Nanobody replacements against an archaeal DUF1579 protein

The target is a DUF1579 domain-containing protein from a Candidatus Bathyarchaeota archaeon: MQLIVEPSLLDKMVGRWVLRGTIARKAVVHDVNSDWVLGRHYVRIHEVSREKGTDGQSEYESMVFVARNDKGEYSCVWLDVFGGLSVLSIGAASQTGTELPFSFRNERGEVDLRNVFAYNPKDDSWEWRIDNIQNGLDKEFARVRLTRRETTESD

The starting binder is a 125-residue nanobody: QVQLQESGGGLVQAGGSLRLSCAASGRGFNRLNIGWFRQAPGKEREFVATIKALRGRTYYTDSVKGRFTISRDNAKNTVYLQMNSLKPDDTAVYYCAAIYGFYDIYGSESDYDYWGQGTQVTVSS

Co-folded model of the target and the binder:
Amino acid sequence: MQLIVEPSLLDKMVGRWVLRGTIARKAVVHDVNSDWVLGRHYVRIHEVSREKGTDGQSEYESMVFVARNDKGEYSCVWLDVFGGLSVLSIGAASQTGTELPFSFRNERGEVDLRNVFAYNPKDDSWEWRIDNIQNGLDKEFARVRLTRRETTESD
Amino acid sequence: QVQLQESGGGLVQAGGSLRLSCAASGRGFNRLNIGWFRQAPGKEREFVATIKALRGRTYYTDSVKGRFTISRDNAKNTVYLQMNSLKPDDTAVYYCAAIYGFYDIYGSESDYDYWGQGTQVTVSS
Repeated sequence: MQLIVEPSLLDKMVGRWVLRGTIARKAVVHDVNSDWVLGRHYVRIHEVSREKGTDGQSEYESMVFVARNDKGEYSCVWLDVFGGLSVLSIGAASQTGTELPFSFRNERGEVDLRNVFAYNPKDDSWEWRIDNIQNGLDKEFARVRLTRRETTESD
Repeated sequence: QVQLQESGGGLVQAGGSLRLSCAASGRGFNRLNIGWFRQAPGKEREFVATIKALRGRTYYTDSVKGRFTISRDNAKNTVYLQMNSLKPDDTAVYYCAAIYGFYDIYGSESDYDYWGQGTQVTVSS
């Protein structure tokens, strides 16, 4: 049996990206740098807003660490500037097509947030879709697209 | 998903003090900008104070500066409004309001997505 191995969705995430779209009804532009780290066991996704607050600091920053286990199941830990690391910061996904639909659970064990990382192989871009789950209904929180960053565009 | 419940309102003499609480439920209290608005009879609802999620900065309307203090306790998922030197003009229904902390907000009610039911504060002469 020969395995035809395409690059994983994590391999496709690696690189430098510009994120554009809406988060919490606000138009945003963020810089995203993703790298294999810790002996290629994790992809670290580092996101920094270009928007700055009145104190001159970025309005948002996160680091997400993503891994795939031997069964092909994905887990992530979502760390951001608001703090509060807990089991609520752990997301889980099974790959669906070219998407990683991460689910996050509240303290009752119920999925209350979904963050889908959707890869588009036609143009080598990503869409990230974040929805709050309220009473079984998805409520849009973010719709953003990531495109590869040109070195002369943002530097 | 965010639910807000105010408490601590009541009747107080002019010059007295009162502390309002806003308890939040749902994911990510630490990511919420939380503020207080008030509405006196026959008036439009007005901004009182806000505390940002990011770095805990506070903002106050001019008429309450030096008398009111907003604070947050992330361990209890609660925001407090300490009201000192109360005046009859402070009589109003006080509302807690919240939005996720991607906004740089200063006092417009359109900046807030989630609202409590309100608690009455009455300041007598």

All structures and binding changes here are computed by a model, not measured. Numbering runs sequentially along each chain, without an antibody scheme.

In the binder's CDR1 loop, Arg27 and Arg31 form salt bridges with target Asp112 and Asp80, respectively. In CDR2, Ala53 and Leu54 rest against target Phe82, while Arg55 pairs with target Asp55. In CDR3, Tyr100, Phe102 and Tyr103 cover a patch including target Ile23, Ala24, Tyr60 and Phe141, and Asp113 pairs with target Arg25. Each trial alters the parent, meaning the best design so far.

1. What do Arg31→Gly, Gly101→Pro, Tyr103→Phe and Tyr106→Leu do to affinity? Prediction: They reduce it, so the parent stays. Pro101 settles against target Phe82, but the salt bridge to target Asp80 disappears, as do hydrogen bonds to the target backbone at Ala24 and Gly83. These polar losses may outweigh the new packing.

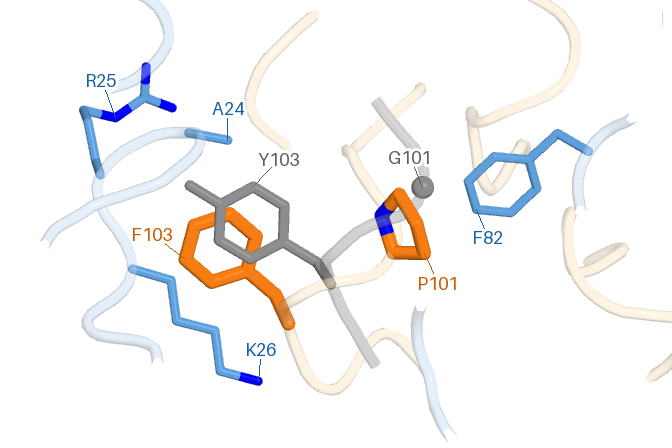
Tyr103→Phe and Gly101→Pro near target Ala24 and Phe82, with old side chains gray, new ones orange and target residues blue. Here and below, any dashes link polar atoms that lie close in one sampled model; the text follows the consensus of the predictions, so the two can differ.

2. Does the variant with Arg27→Glu, Arg55→Met and Tyr100→Glu gain or lose affinity? Prediction: It loses affinity and is discarded. Its placement is uncertain, but removing two arginines that pair with target aspartates, while adding negative charge, plausibly weakens attraction.

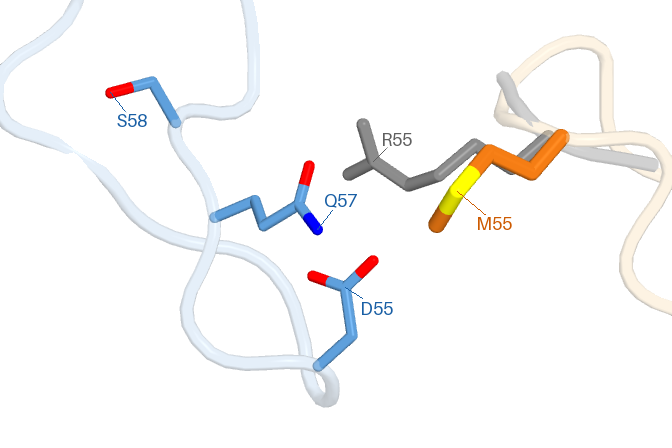
Arg55→Met, overlaid on the parent's pose, with target Asp55 and Gln57.

3. Do Arg57→Thr, Phe102→Trp and Tyr103→Asp make a better or worse binder? Prediction: Neither; it stays comparable, and the parent remains. Trp102 retains packing only with target Tyr60, and Asp103 leaves target Ala24 and Lys26. New hydrogen bonds elsewhere, to target Gln134 and Arg25, may compensate.

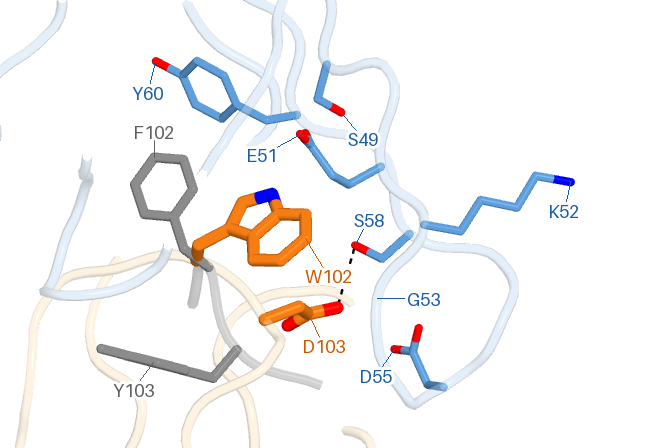
Phe102→Trp and Tyr103→Asp with target Gly53 and Tyr60.

4. Does binding drop with Arg31→Tyr, Arg57→Ile and Tyr103→Gly? Prediction: Yes, sharply, and the parent stays. No reliable pose emerges, though tyrosine cannot reproduce the salt bridge to target Asp80, and glycine has no ring to cover target Ala24.

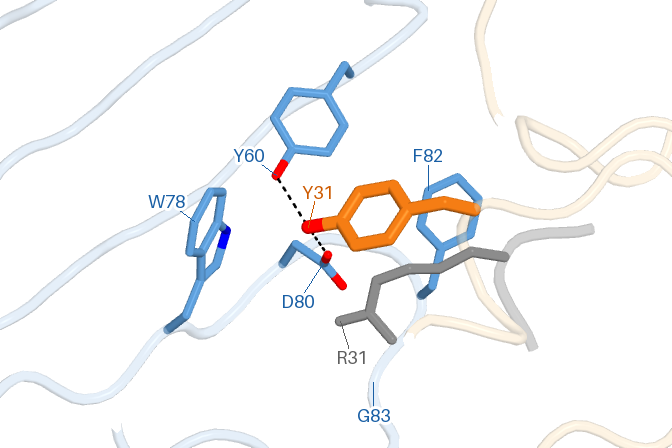
Arg31→Tyr with target Asp80 and Phe82.

5. Is the variant with Arg27→Leu, Tyr59→His, Tyr100→Thr and Asp113→Leu worth synthesizing for tighter binding? Prediction: Probably not; binding looks unchanged, so it is set aside. Salt bridges to target Asp112 and Arg25 vanish, but Leu27 lies against target Ser86, Leu88 and Glu107, and binder Leu113 meets target Gln134. This packing, with a new bridge from binder Asp104 to target Lys26, may offset the losses.

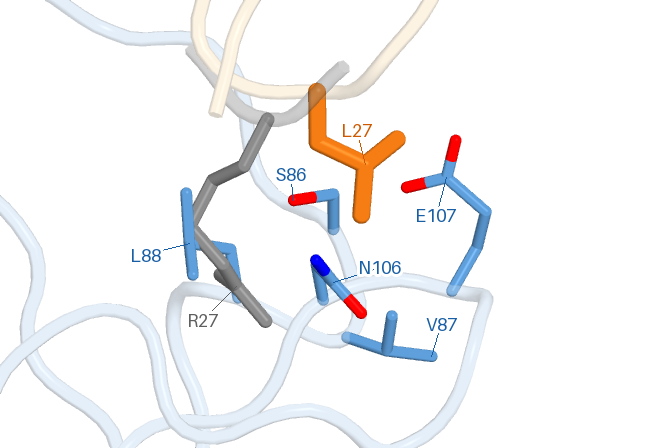
Arg27→Leu with target Ser86, Leu88 and Glu107, the parent overlaid on the new pose.

6. How do Arg27→Ile, Arg31→Gln and Asp104→Leu affect affinity? Prediction: They reduce it greatly and are dropped. The complex cannot be modelled confidently. Losing both CDR1 salt bridges probably costs more than is gained by removing a negative charge near target Glu59.

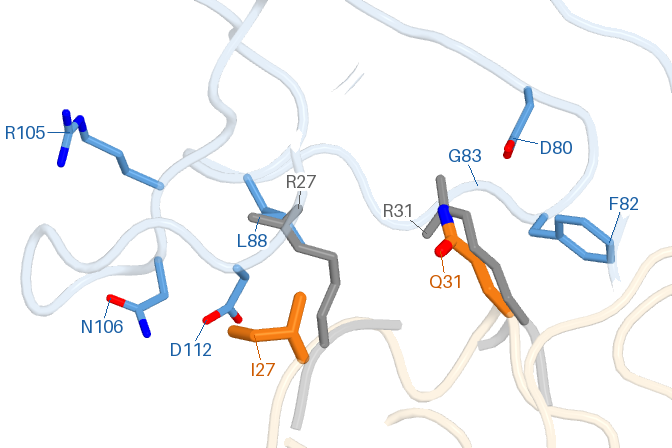
Arg27→Ile and Arg31→Gln with target Asp112 and Asp80.

7. Is affinity gained or lost with Tyr100→Leu, Tyr103→Val and Asp113→Tyr? Prediction: It is lost, and the parent stands. Leu100 still meets target Phe141, so likelier causes are the broken salt bridge to target Arg25 and the smaller Val103, which only grazes target Ala24 and makes no hydrogen bond there.

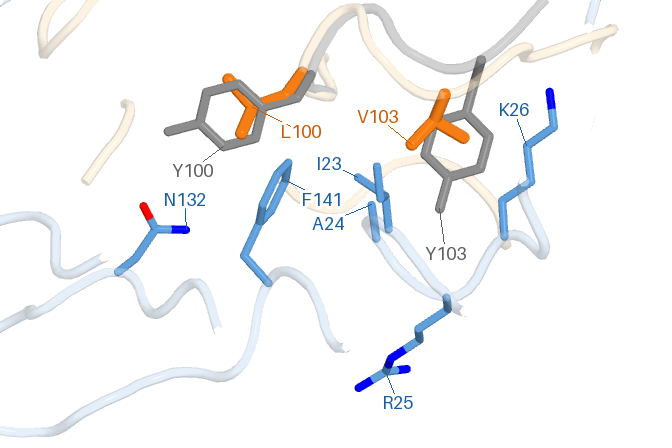
Tyr103→Val and Tyr100→Leu with target Ala24 and Phe141.

8. Is the binder better or worse with Arg31→His, Tyr100→Glu, Gly101→Ala and Tyr103→Thr? Prediction: Neither, so nothing carries forward. His31 hydrogen-bonds to target Asp80, perhaps standing in for the salt bridge. Ala101 adds packing against target Phe82, which may balance Thr103's weaker contact with target Ala24.

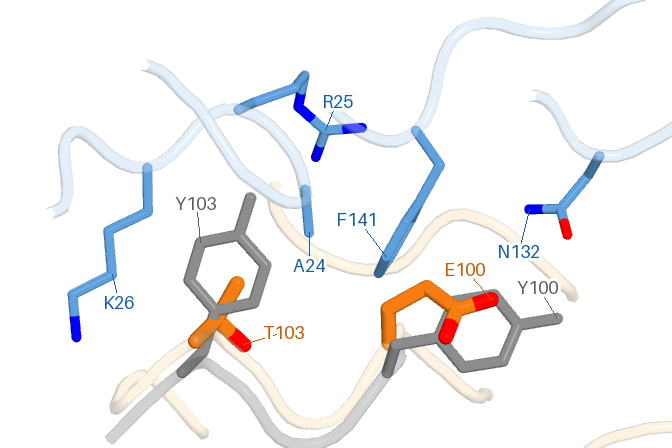
Tyr103→Thr and Tyr100→Glu with target Ala24 and Phe141.

9. Do Ala53→Pro and Tyr103→Phe make binding drop? Prediction: No, it holds steady, and the parent is retained. Pro53 preserves contact with target Phe82. Phe103 loses the hydrogen bond to target Ala24 but extends its packing to target Ile23 and Val28, suggesting the hydroxyl is dispensable.

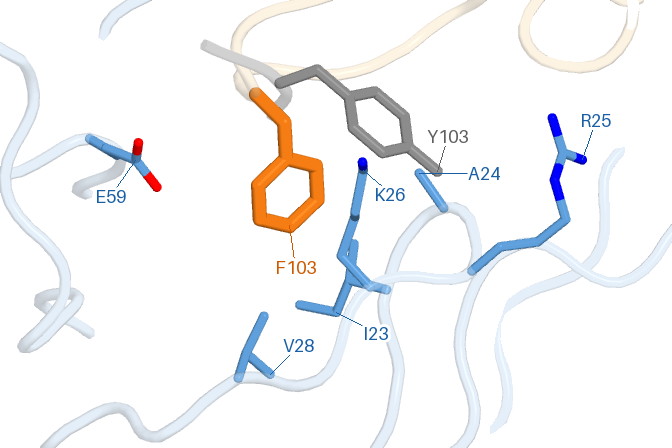
Tyr103→Phe with target Ile23, Ala24, Lys26 and Val28.

10. Are Arg27→Asn, Tyr100→Asn and Phe102→Trp worth making for tighter binding? Prediction: Yes, likely so; this becomes the parent. Trp102 keeps phenylalanine's contacts, adds target His30 and Phe82, and hydrogen-bonds through its backbone to target Lys26. Asn100 stays on target Phe141, and binder Tyr114 gains a hydrogen bond to target Gln134. Broader packing may outweigh the lost bridge to target Asp112, although Trp102 shows no such reach in trial 3.

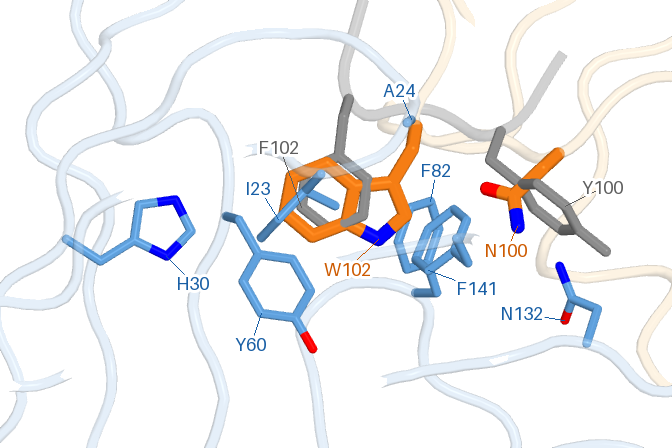
Phe102→Trp and Tyr100→Asn with target Ile23, Tyr60, Phe82 and Phe141.

11. What happens to affinity with Leu54→Gly and Tyr103→His? Prediction: It falls, and neither replacement is kept. Gly54 gives up most contact with target Val81 and Phe82, while His103 keeps target Ala24 but loses Phe141. Reduced hydrophobic coverage is a plausible cause.

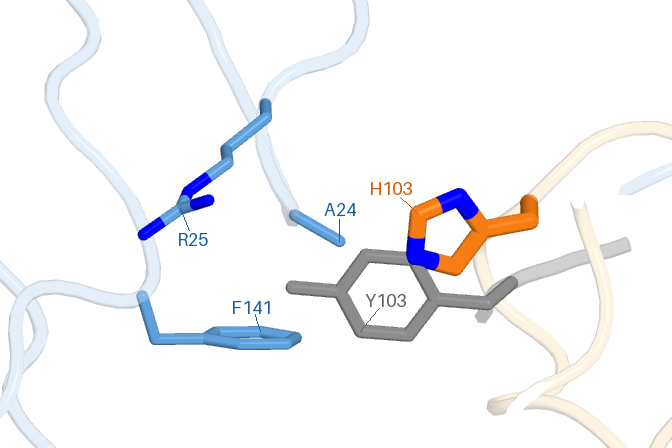
Tyr103→His with target Ala24 and Phe141.

12. Does the binder gain or lose affinity with Arg31→Met, Tyr103→Glu and Tyr114→His? Prediction: It loses a great deal, so the parent stays. Without a trustworthy pose the cause is uncertain, but methionine cannot form a salt bridge with target Asp80, and glutamate seems ill suited to nonpolar target Ala24 and Phe141.

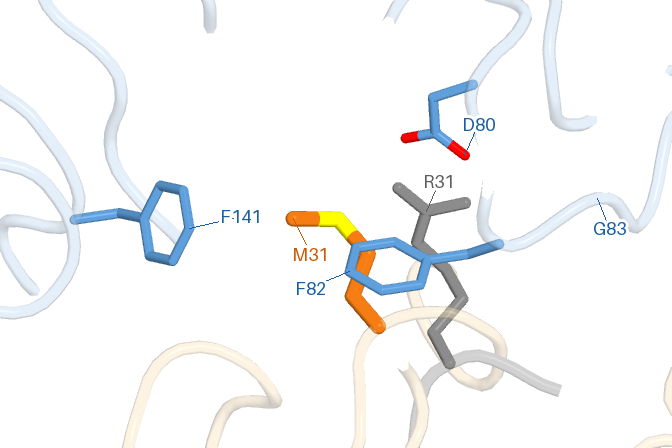
Arg31→Met with target Asp80 and Phe82.

13. Do Leu54→His, Arg55→Lys and Gly101→Met yield a better or worse binder? Prediction: A much worse one, which is discarded. Its position is unresolved. Histidine may suit target Val81 and Phe82 less than leucine does, lysine may miss arginine's bonds to target Asp55 and Gln57, and methionine may crowd the interface.

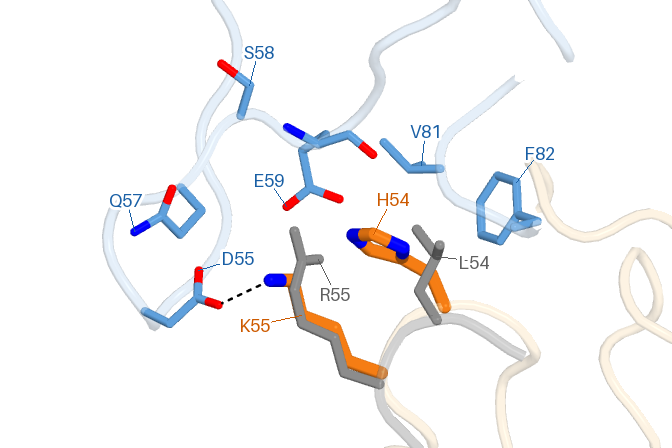
Leu54→His and Arg55→Lys with target Asp55, Gln57, Val81 and Phe82.

14. Does binding weaken with Gly101→Trp and Tyr103→Leu? Prediction: Yes, it drops, and the parent remains. Trp101 gains contact with target Tyr60 and Phe82, apparently too little to repay position 103's lost packing against target Ala24 and Phe141 and binder Tyr114's lost hydrogen bond.

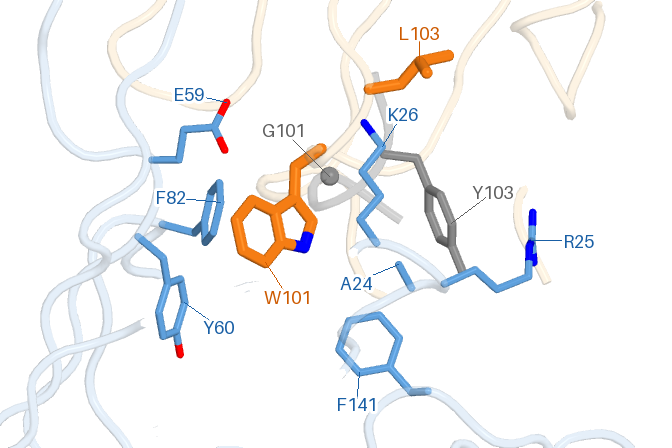
Tyr103→Leu and Gly101→Trp with target Ala24, Tyr60, Phe82 and Phe141.

15. For tighter binding, is the variant with Asn27→Arg, Asn30→Leu, Asn100→Trp and Tyr103→His worth synthesizing? Prediction: Yes, probably; it becomes the parent. In a shifted pose, Arg27 regains target Asp112 and the backbone of Leu88 and Arg105. Trp100 spans target Ala24 and Phe141, and His103 hydrogen-bonds to target Ala24. Together these may outweigh position 30's lost hydrogen bonds to target Phe82 and Gly83.

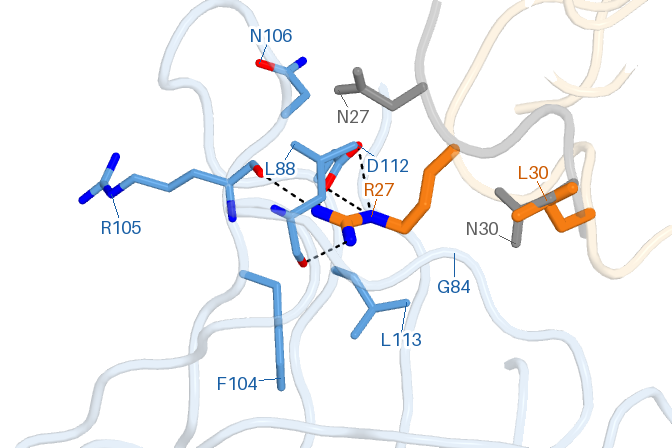
Asn27→Arg and Asn30→Leu with target Gly84, Leu88, Arg105 and Asp112.

16. What do Asn33→Asp and Ser110→Glu do to affinity? Prediction: They raise it, and both carry forward. Their own contacts do not explain this: Asp33 has no consistent target partner, and Glu110 only brushes target Arg25. The effect may be indirect, as binder His103 and Asp104 gain hydrogen bonds to target Ile23 and Thr54, though other contacts are lost.

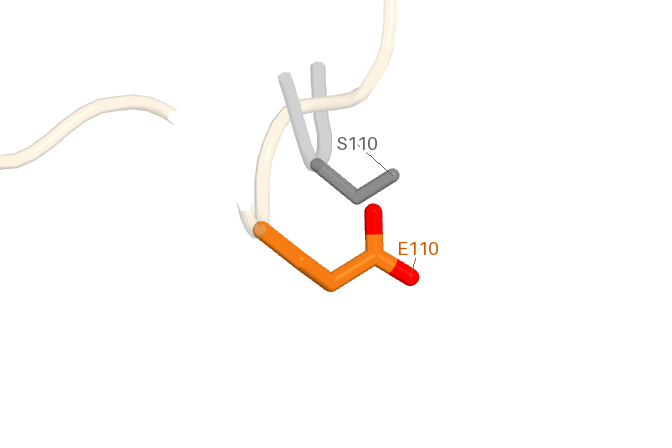
Ser110→Glu, with no target residue near enough to show.

17. Is affinity gained or lost with Arg57→His and Trp100→Leu? Prediction: Much is lost, and the parent stands. His57 forfeits arginine's salt bridge to target Asp55 and hydrogen bond to target Thr54. Leu100 keeps target Phe141 but no longer reaches Ala24. Either replacement, or both, could be responsible.

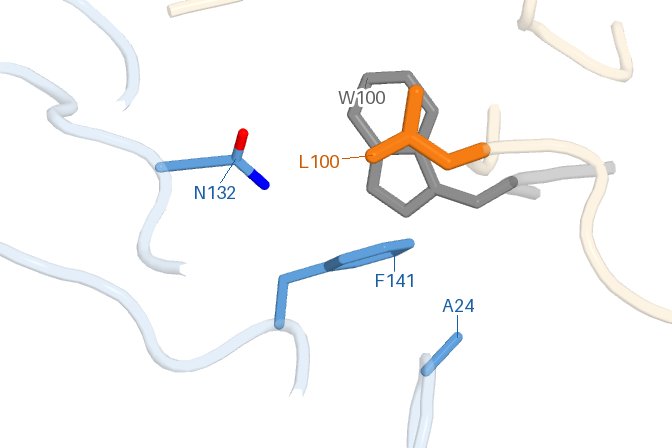
Trp100→Leu with target Ala24, Asn132 and Phe141.

The best design overall comes from trial 16: QVQLQESGGGLVQAGGSLRLSCAASGRGFLRLDIGWFRQAPGKEREFVATIKALRGRTYYTDSVKGRFTISRDNAKNTVYLQMNSLKPDDTAVYYCAAIWGWHDIYGSEEDYDYWGQGTQVTVSS

It differs from the start by Asn30→Leu, Asn33→Asp, Tyr100→Trp, Phe102→Trp, Tyr103→His and Ser110→Glu. It is predicted to bind far better, and its interface is modelled with moderate confidence.

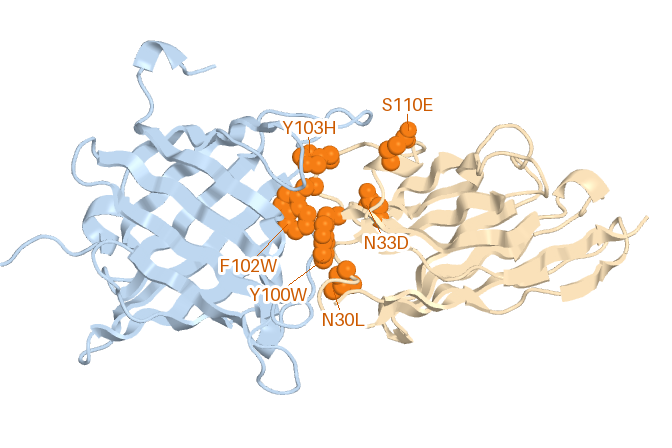
The final complex, with the target pale blue, the binder pale orange and side chains that differ from the start as orange spheres.

The predictions favor binder arginines facing the target's aspartates: Arg27 at Asp112, Arg31 at Asp80, and Arg55 and Arg57 at Asp55. They also favor large aromatics at binder positions 100 and 102 over target Ile23, Ala24, Tyr60, Phe82 and Phe141, a ring at 103 beside target Lys26, and a hydrophobic residue at 54 against target Val81. Binder Asp111 and Asp113 complement target Lys26 and Arg25.

Because replacements always come in groups, these preferences are inferences. Position 27 can do without arginine when other contacts compensate, whereas at 31 only the histidine variant, which still bonds to target Asp80, holds its predicted affinity. The predictions argue against breaking that link, disturbing binder Leu54 and Arg55, or stripping rings and salt bridges from the interface without supplying contacts in their place.